Scientist: The target is a putative zinc ribbon domain-containing protein from bacteria.

Target sequence: MEERKFCQCCGMPLDKPADAGTEANGSPSADYCRYCYQKGAFTAPDATMDDIIAFNLKFNAENGHPFGPQEEAEKMMRSWFPTLKRWQKA

Starting nanobody, numbered sequentially along the chain: QVQLVESGGGLVQAGGSLRLSCAASRRISSNSDMAWFRQAPGKEREFVAKIMLINDFTTYGDSVKGRFTISRDKGKNTVYLQMDSLKPEDTAVYYCAATRGGGLYRGAENFDYWGQGTQVTVSS

Here is the predicted structure of the unmutated complex.
Amino acid sequence: MEERKFCQCCGMPLDKPADAGTEANGSPSADYCRYCYQKGAFTAPDATMDDIIAFNLKFNAENGHPFGPQEEAEKMMRSWFPTLKRWQKA
Amino acid sequence: QVQLVESGGGLVQAGGSLRLSCAASRRISSNSDMAWFRQAPGKEREFVAKIMLINDFTTYGDSVKGRFTISRDKGKNTVYLQMDSLKPEDTAVYYCAATRGGGLYRGAENFDYWGQGTQVTVSS
Repeated sequence: MEERKFCQCCGMPLDKPADAGTEANGSPSADYCRYCYQKGAFTAPDATMDDIIAFNLKFNAENGHPFGPQEEAEKMMRSWFPTLKRWQKA
Repeated sequence: QVQLVESGGGLVQAGGSLRLSCAASRRISSNSDMAWFRQAPGKEREFVAKIMLINDFTTYGDSVKGRFTISRDKGKNTVYLQMDSLKPEDTAVYYCAATRGGGLYRGAENFDYWGQGTQVTVSS
């Protein structure tokens, strides 16, 4: 069974080819979504994990809480995001 | 292919407790989430609880928070739902569900595998 993939920066599902970001040569990224990664670079290279969580919480509030209530969504991301490639420690 | 089988449902008096089990036919990836949903007659499936297998993070629907506990046995392919302080409003068919991979979303449409359900009836 094929495992579902997620943006390793913001957690967005990568279900469709259009969801993927781009590498420097224009090919689709295997790891990052189009909002986080373009032409081989992060669109917000100085953003912290907290910044990305805050952005996702704003989206959640504005779109009817698809991730659940704000406090629960924040706790989930703070627990999950350290496992994502962008936020993993070397 | 994963098959999920719920057990532990039944009839219980209000204020009582039940423990549901969900056995998976195969090892489920640590990138997956497992969840319980419930559906009362004439209503849509309602999110009850989710556990992320990668880190054991748990989250609950507002109507069950503080009364229900989702857990799993890391050595087994089994997830549990401990249901305490049961109310007649908890009467429903309870479904175990799993994703191909975890994520931000918790709606039923994000879950790929479903059990057949187990009936829980709470009498007043």

Colleague: All structures here, and all verdicts on whether binding rises, falls or holds, are computed rather than measured.

Scientist: What does M52W/I54P do to the nanobody?

Colleague: It ranks far lower than the start. In CDR2, M52 lies against target M76 and W80, and I54 against target T83. The mutant has no reliable placement; tryptophan may crowd the site, or proline may distort the loop.

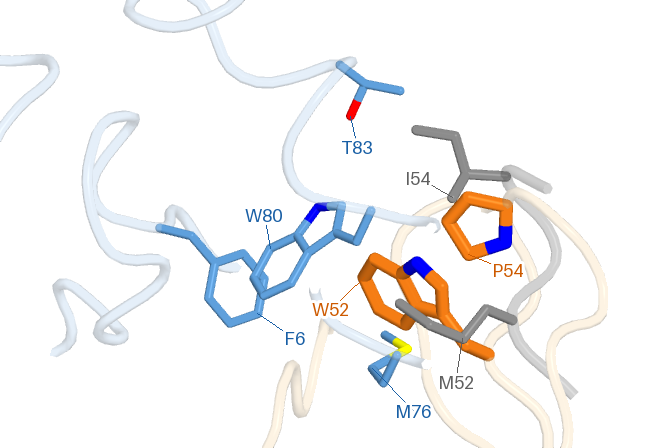
M52W/I54P near target M76, W80 and T83, with old side chains gray, new ones orange and target residues blue. Throughout, dashed lines are the polar contacts of just the one model drawn; the text follows the consensus of the predictions, so the two can differ.

Scientist: And T99S/Y105F, in CDR3?

Colleague: This ranks higher and becomes the current lead. Neither residue at 99 steadily contacts the target. F105 keeps tyrosine's contacts with target P13, P66 and F67 and adds M12, so shedding the hydroxyl may suit this nonpolar patch. Binder S29 also gains a hydrogen bond to target E3, while binder L104 loses target F81. Neither edit can take sole credit.

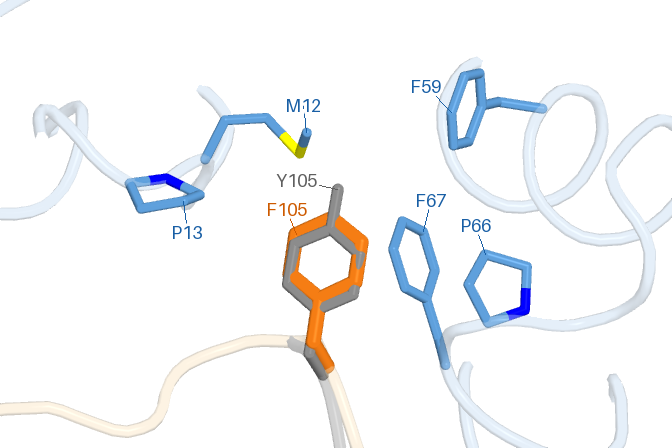
Y105F beside target M12, P13, P66 and F67.

Scientist: How does L104R/Y113R fare?

Colleague: It is predicted to diminish binding sharply, and no dependable pose emerges. In CDR3, L104 nestles among target G11, F67, M76, M77 and W80, while Y113 rests on target M1. Arginine plausibly puts charge where nonpolar contact is needed.

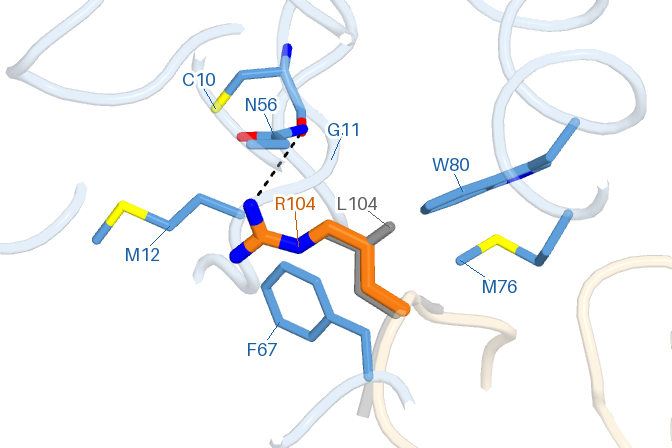
L104R among target G11, F67, M76 and W80.

Scientist: What about S29R/M52F?

Colleague: It ranks far below the current lead. S29 in CDR1 hydrogen-bonds to target E3, which arginine could in principle pair with, but the mutant's position is uncertain. A rigid ring at 52 may fit target M76 and W80 less well than flexible methionine.

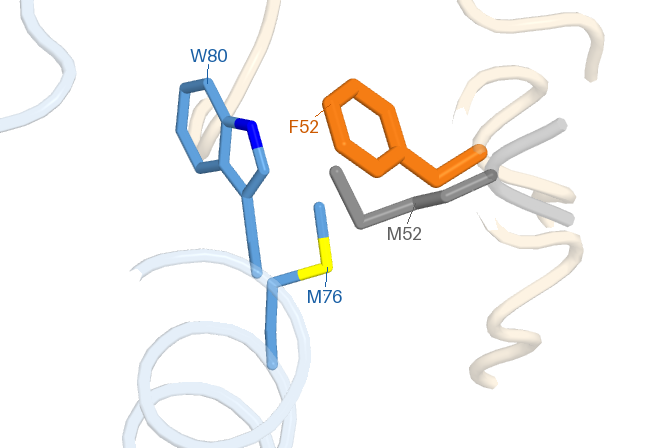
M52F next to target M76 and W80.

Scientist: Suppose CDR3 takes G101R/R106K?

Colleague: Predicted binding diminishes greatly, with no settled arrangement. G101's backbone hydrogen-bonds to target R4, so arginine there might bring repulsion. R106 makes a backbone hydrogen bond with target P66 and leans on F67 and G68; lysine preserves its charge but changes its shape.

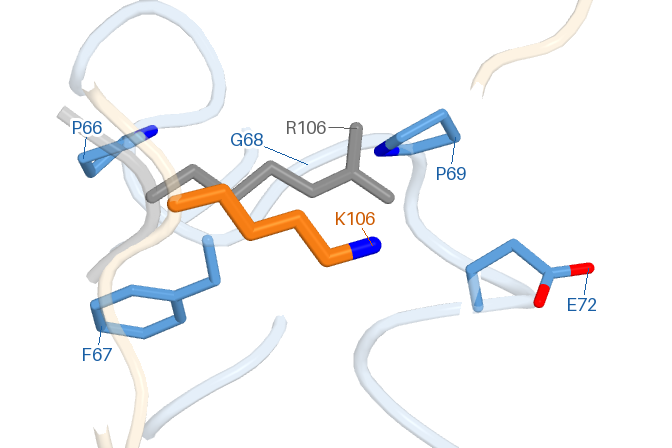
R106K near target P66, F67 and G68.

Scientist: What happens with G103L/N110D in the same loop?

Colleague: It is predicted to boost binding, and both edits join the current lead. G103 only grazes the target, whereas L103 fits against target F67, M76, M77 and W80, probably burying nonpolar surface. The pose shifts, moving binder L104 to target P66 and F67. D110 gives up asparagine's hydrogen bond to target R4.

Elsewhere, binder N31 gains contact with target F6 and a hydrogen bond to R4's backbone. Binder S29 and T59 lose hydrogen bonds to target E3 and E72, and binder R100 nears the like-charged target R4. Leucine is the likelier benefit, though the edits come together.

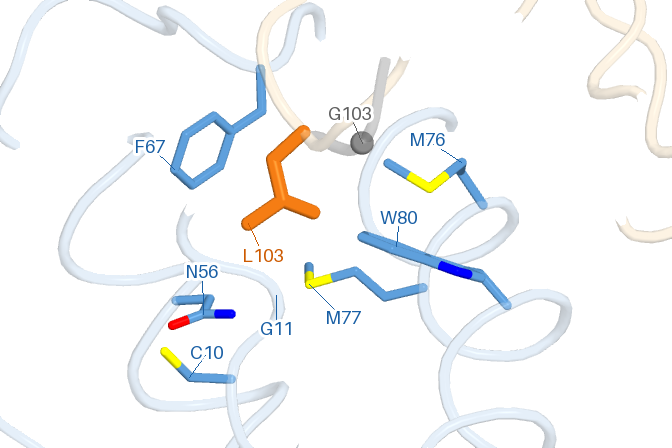
G103L among target F67, M76, M77 and W80.

Scientist: How about M52R/L103T?

Colleague: That ranks much lower, and its placement is unclear. Both original side chains touch target M76 and W80. Adding charge at 52 and a shorter, polar residue at 103 probably suits that greasy surface poorly.

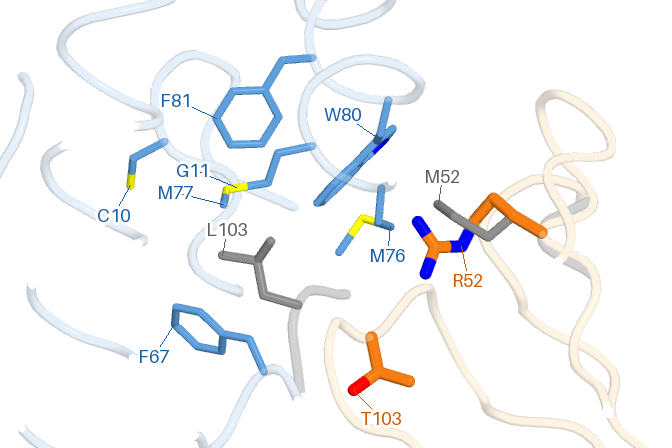
M52R/L103T overlaid on the earlier pose, near target F67, M76, M77 and W80.

Scientist: And N31T/L103F?

Colleague: The prediction is for greatly diminished binding, without a trustworthy pose. Threonine lacks the amide of N31, a CDR1 residue that hydrogen-bonds to target E3 and R4's backbone. Phenylalanine keeps 103 hydrophobic but may be too bulky beside target M76, M77 and W80.

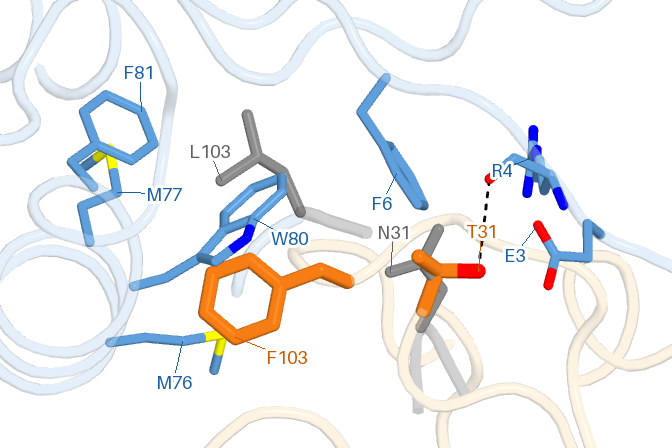
N31T/L103F with target E3, R4, F6, M76, M77 and W80.

Scientist: What does L103G/F105Y give?

Colleague: A far lower rank. Glycine only brushes target M76 and W80, giving up leucine's close fit. Y105 touches target P13, P66 and F67 but lacks F105's backbone hydrogen bond to P66. Binder N31 loses target R4 and F6, though binder S29 regains its hydrogen bond to target E3. With S99 and D110 still present, this suggests the advantage lies in L103, F105 or both.

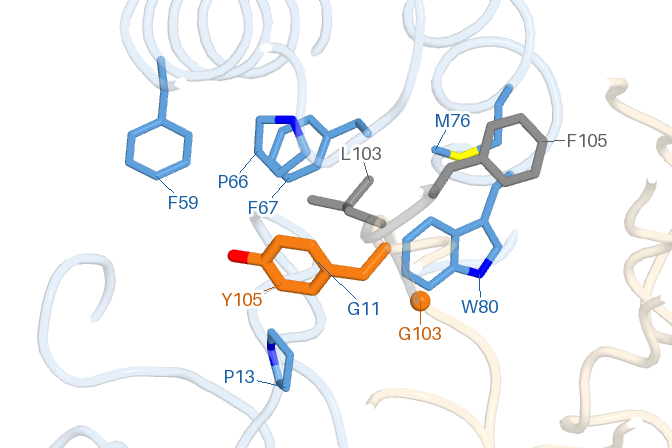
L103G/F105Y near target P13, P66, F67, M76 and W80.

Scientist: What if CDR1 gets S29Y/S32K?

Colleague: It falls far below the current lead in rank. S29 sits against target E3, and S32 hardly reaches target M1. Larger residues might crowd the target's N-terminus, but the mutant is too uncertainly placed to tell.

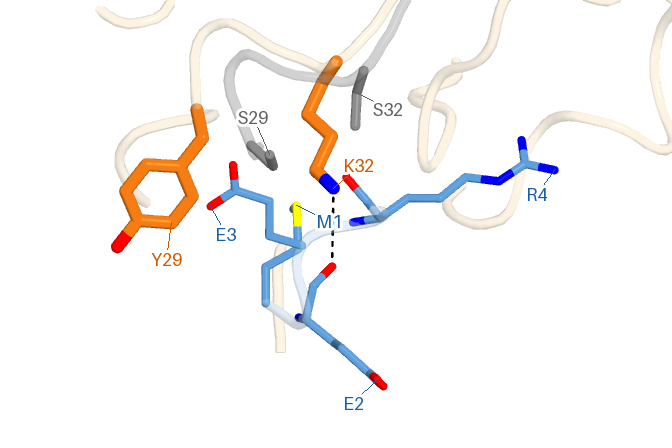
S29Y/S32K beside target M1, E2, E3 and R4.

Scientist: And S99L/Y113F?

Colleague: This is predicted to diminish binding heavily, leaving no credible pose. S99 skims target M1 and Y113 rests against it. Those contacts explain little; leucine might disturb the base of CDR3.

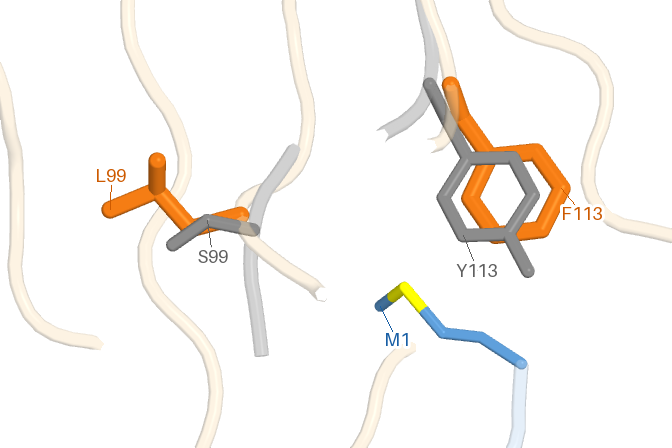
S99L/Y113F overlaid on the earlier pose, near target M1.

Scientist: Where does L104I/F105Y land?

Colleague: It ranks lower. L104 lies against target P66 and F67, whereas isoleucine, branching nearer the backbone, only grazes target F67 and M76. Y105 keeps target F67 and reaches G68, P69 and E72, but loses the backbone hydrogen bond to P66. A new salt bridge from binder R106 to target E72 apparently fails to compensate.

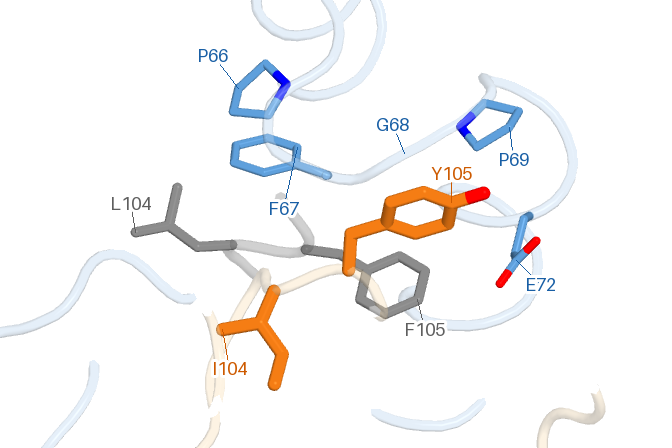
L104I/F105Y along target P66, F67, G68, P69 and E72.

Scientist: What is the result of S99M/F105Q?

Colleague: Binding is predicted to diminish steeply, and the complex has no clear geometry. Glutamine removes the ring that meets target F67. Methionine also enlarges 99, which scarcely contacts the target, so either edit could be responsible.

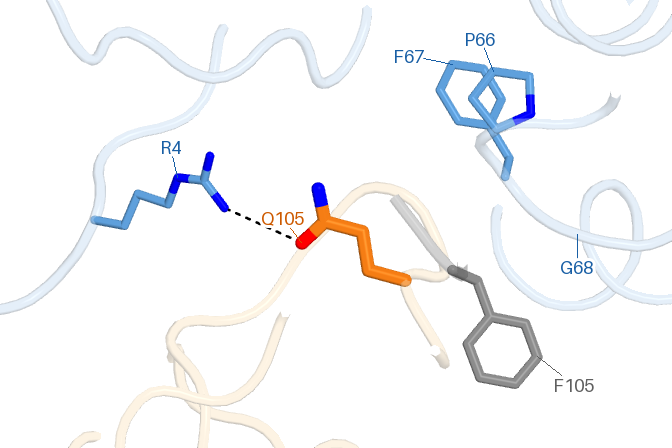
F105Q near target P66, F67 and G68.

Scientist: How does R100Y/G102F in CDR3 compare?

Colleague: It ranks much lower, with no reliable placement. Tyrosine removes the like charge beside target R4, but also replaces the arginine resting on target M1 and R4. G102 passes lightly by target F6, M76 and W80, where a ring may not fit.

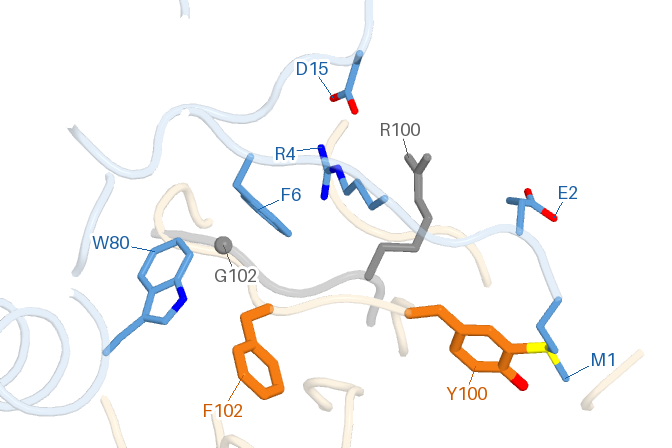
R100Y/G102F near target M1, R4, F6 and W80.

Scientist: And M52V/G102F?

Colleague: Far lower in rank too, and again without a settled pose. Valine may be too short to reach target M76 and W80. The repeated result casts suspicion on F102, since the loop may need glycine's flexibility, but does not isolate it.

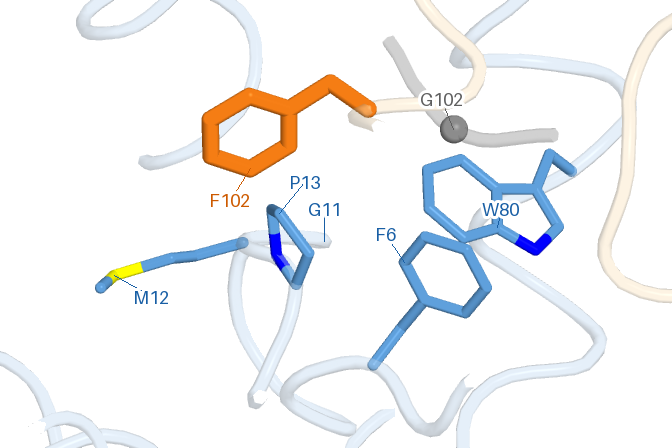
G102F beside target F6 and W80.

Scientist: What comes of G101A/L104F?

Colleague: Predicted binding is greatly diminished, and the arrangement is uncertain. Even alanine could strain the backbone at 101, which hydrogen-bonds to target R4. Alternatively, phenylalanine may outgrow leucine's place against target P66 and F67.

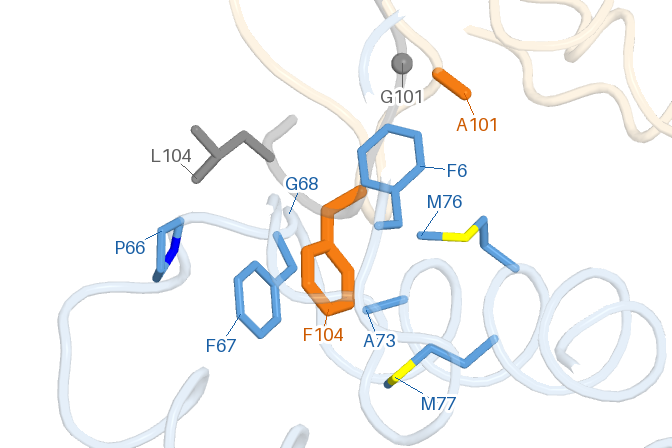
G101A/L104F overlaid on the earlier pose, near target F6, P66 and F67.

Scientist: What about R100P/Y113F?

Colleague: The mutant ranks lower. P100 keeps contact with target R4 and removes the like charge, but loses target M1. F113 still meets target M1, and binder L103 gains target M12. The lost contact, a stiffer loop or the missing hydroxyl may outweigh those gains.

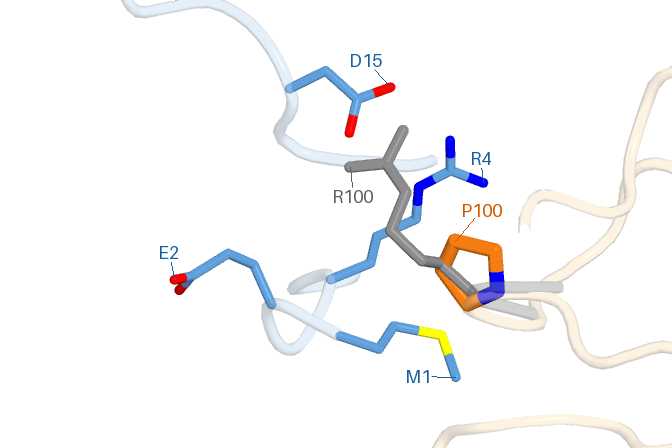
R100P near target M1 and R4.

Scientist: Which design is best overall?

Colleague: The one carrying T99S/G103L/Y105F/N110D. It ranks far higher than the start, with moderate confidence in its predicted interface.

Its sequence: QVQLVESGGGLVQAGGSLRLSCAASRRISSNSDMAWFRQAPGKEREFVAKIMLINDFTTYGDSVKGRFTISRDKGKNTVYLQMDSLKPEDTAVYYCAASRGGLLFRGAEDFDYWGQGTQVTVSS

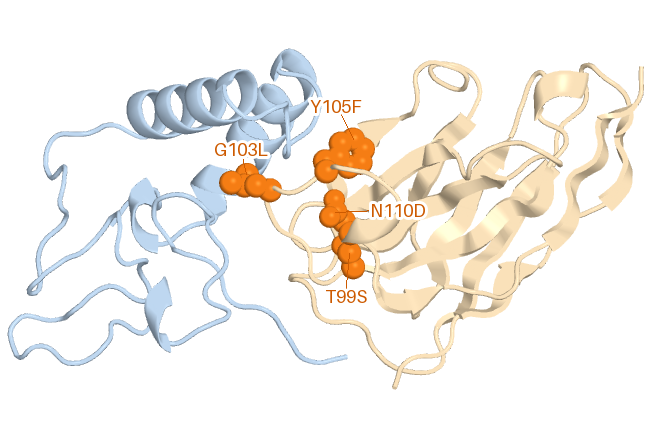
The final complex, with the target pale blue, the binder pale orange and side chains differing from the start as orange spheres.

Scientist: So what does this target want from a binder?

Colleague: The predictions favor well-fitted hydrophobic side chains. In CDR3, that means leucine at 103 against target F67, M76, M77 and W80, then leucine at 104 and phenylalanine at 105 along target P66 and F67. In CDR2, M52 and F57 cover the helix around target M76, while N55 hydrogen-bonds to target S79. Binder N31 and the G101 backbone supply hydrogen bonds around target E3 and R4, and binder R100 and Y113 meet target M1.

They favor keeping glycine at 101 and 102 and small residues at 29, 32 and 99. They disfavor charged or polar replacements in the hydrophobic contacts, and rings at 52, 103 or 104. Because every mutant carries paired edits, these preferences remain inferences.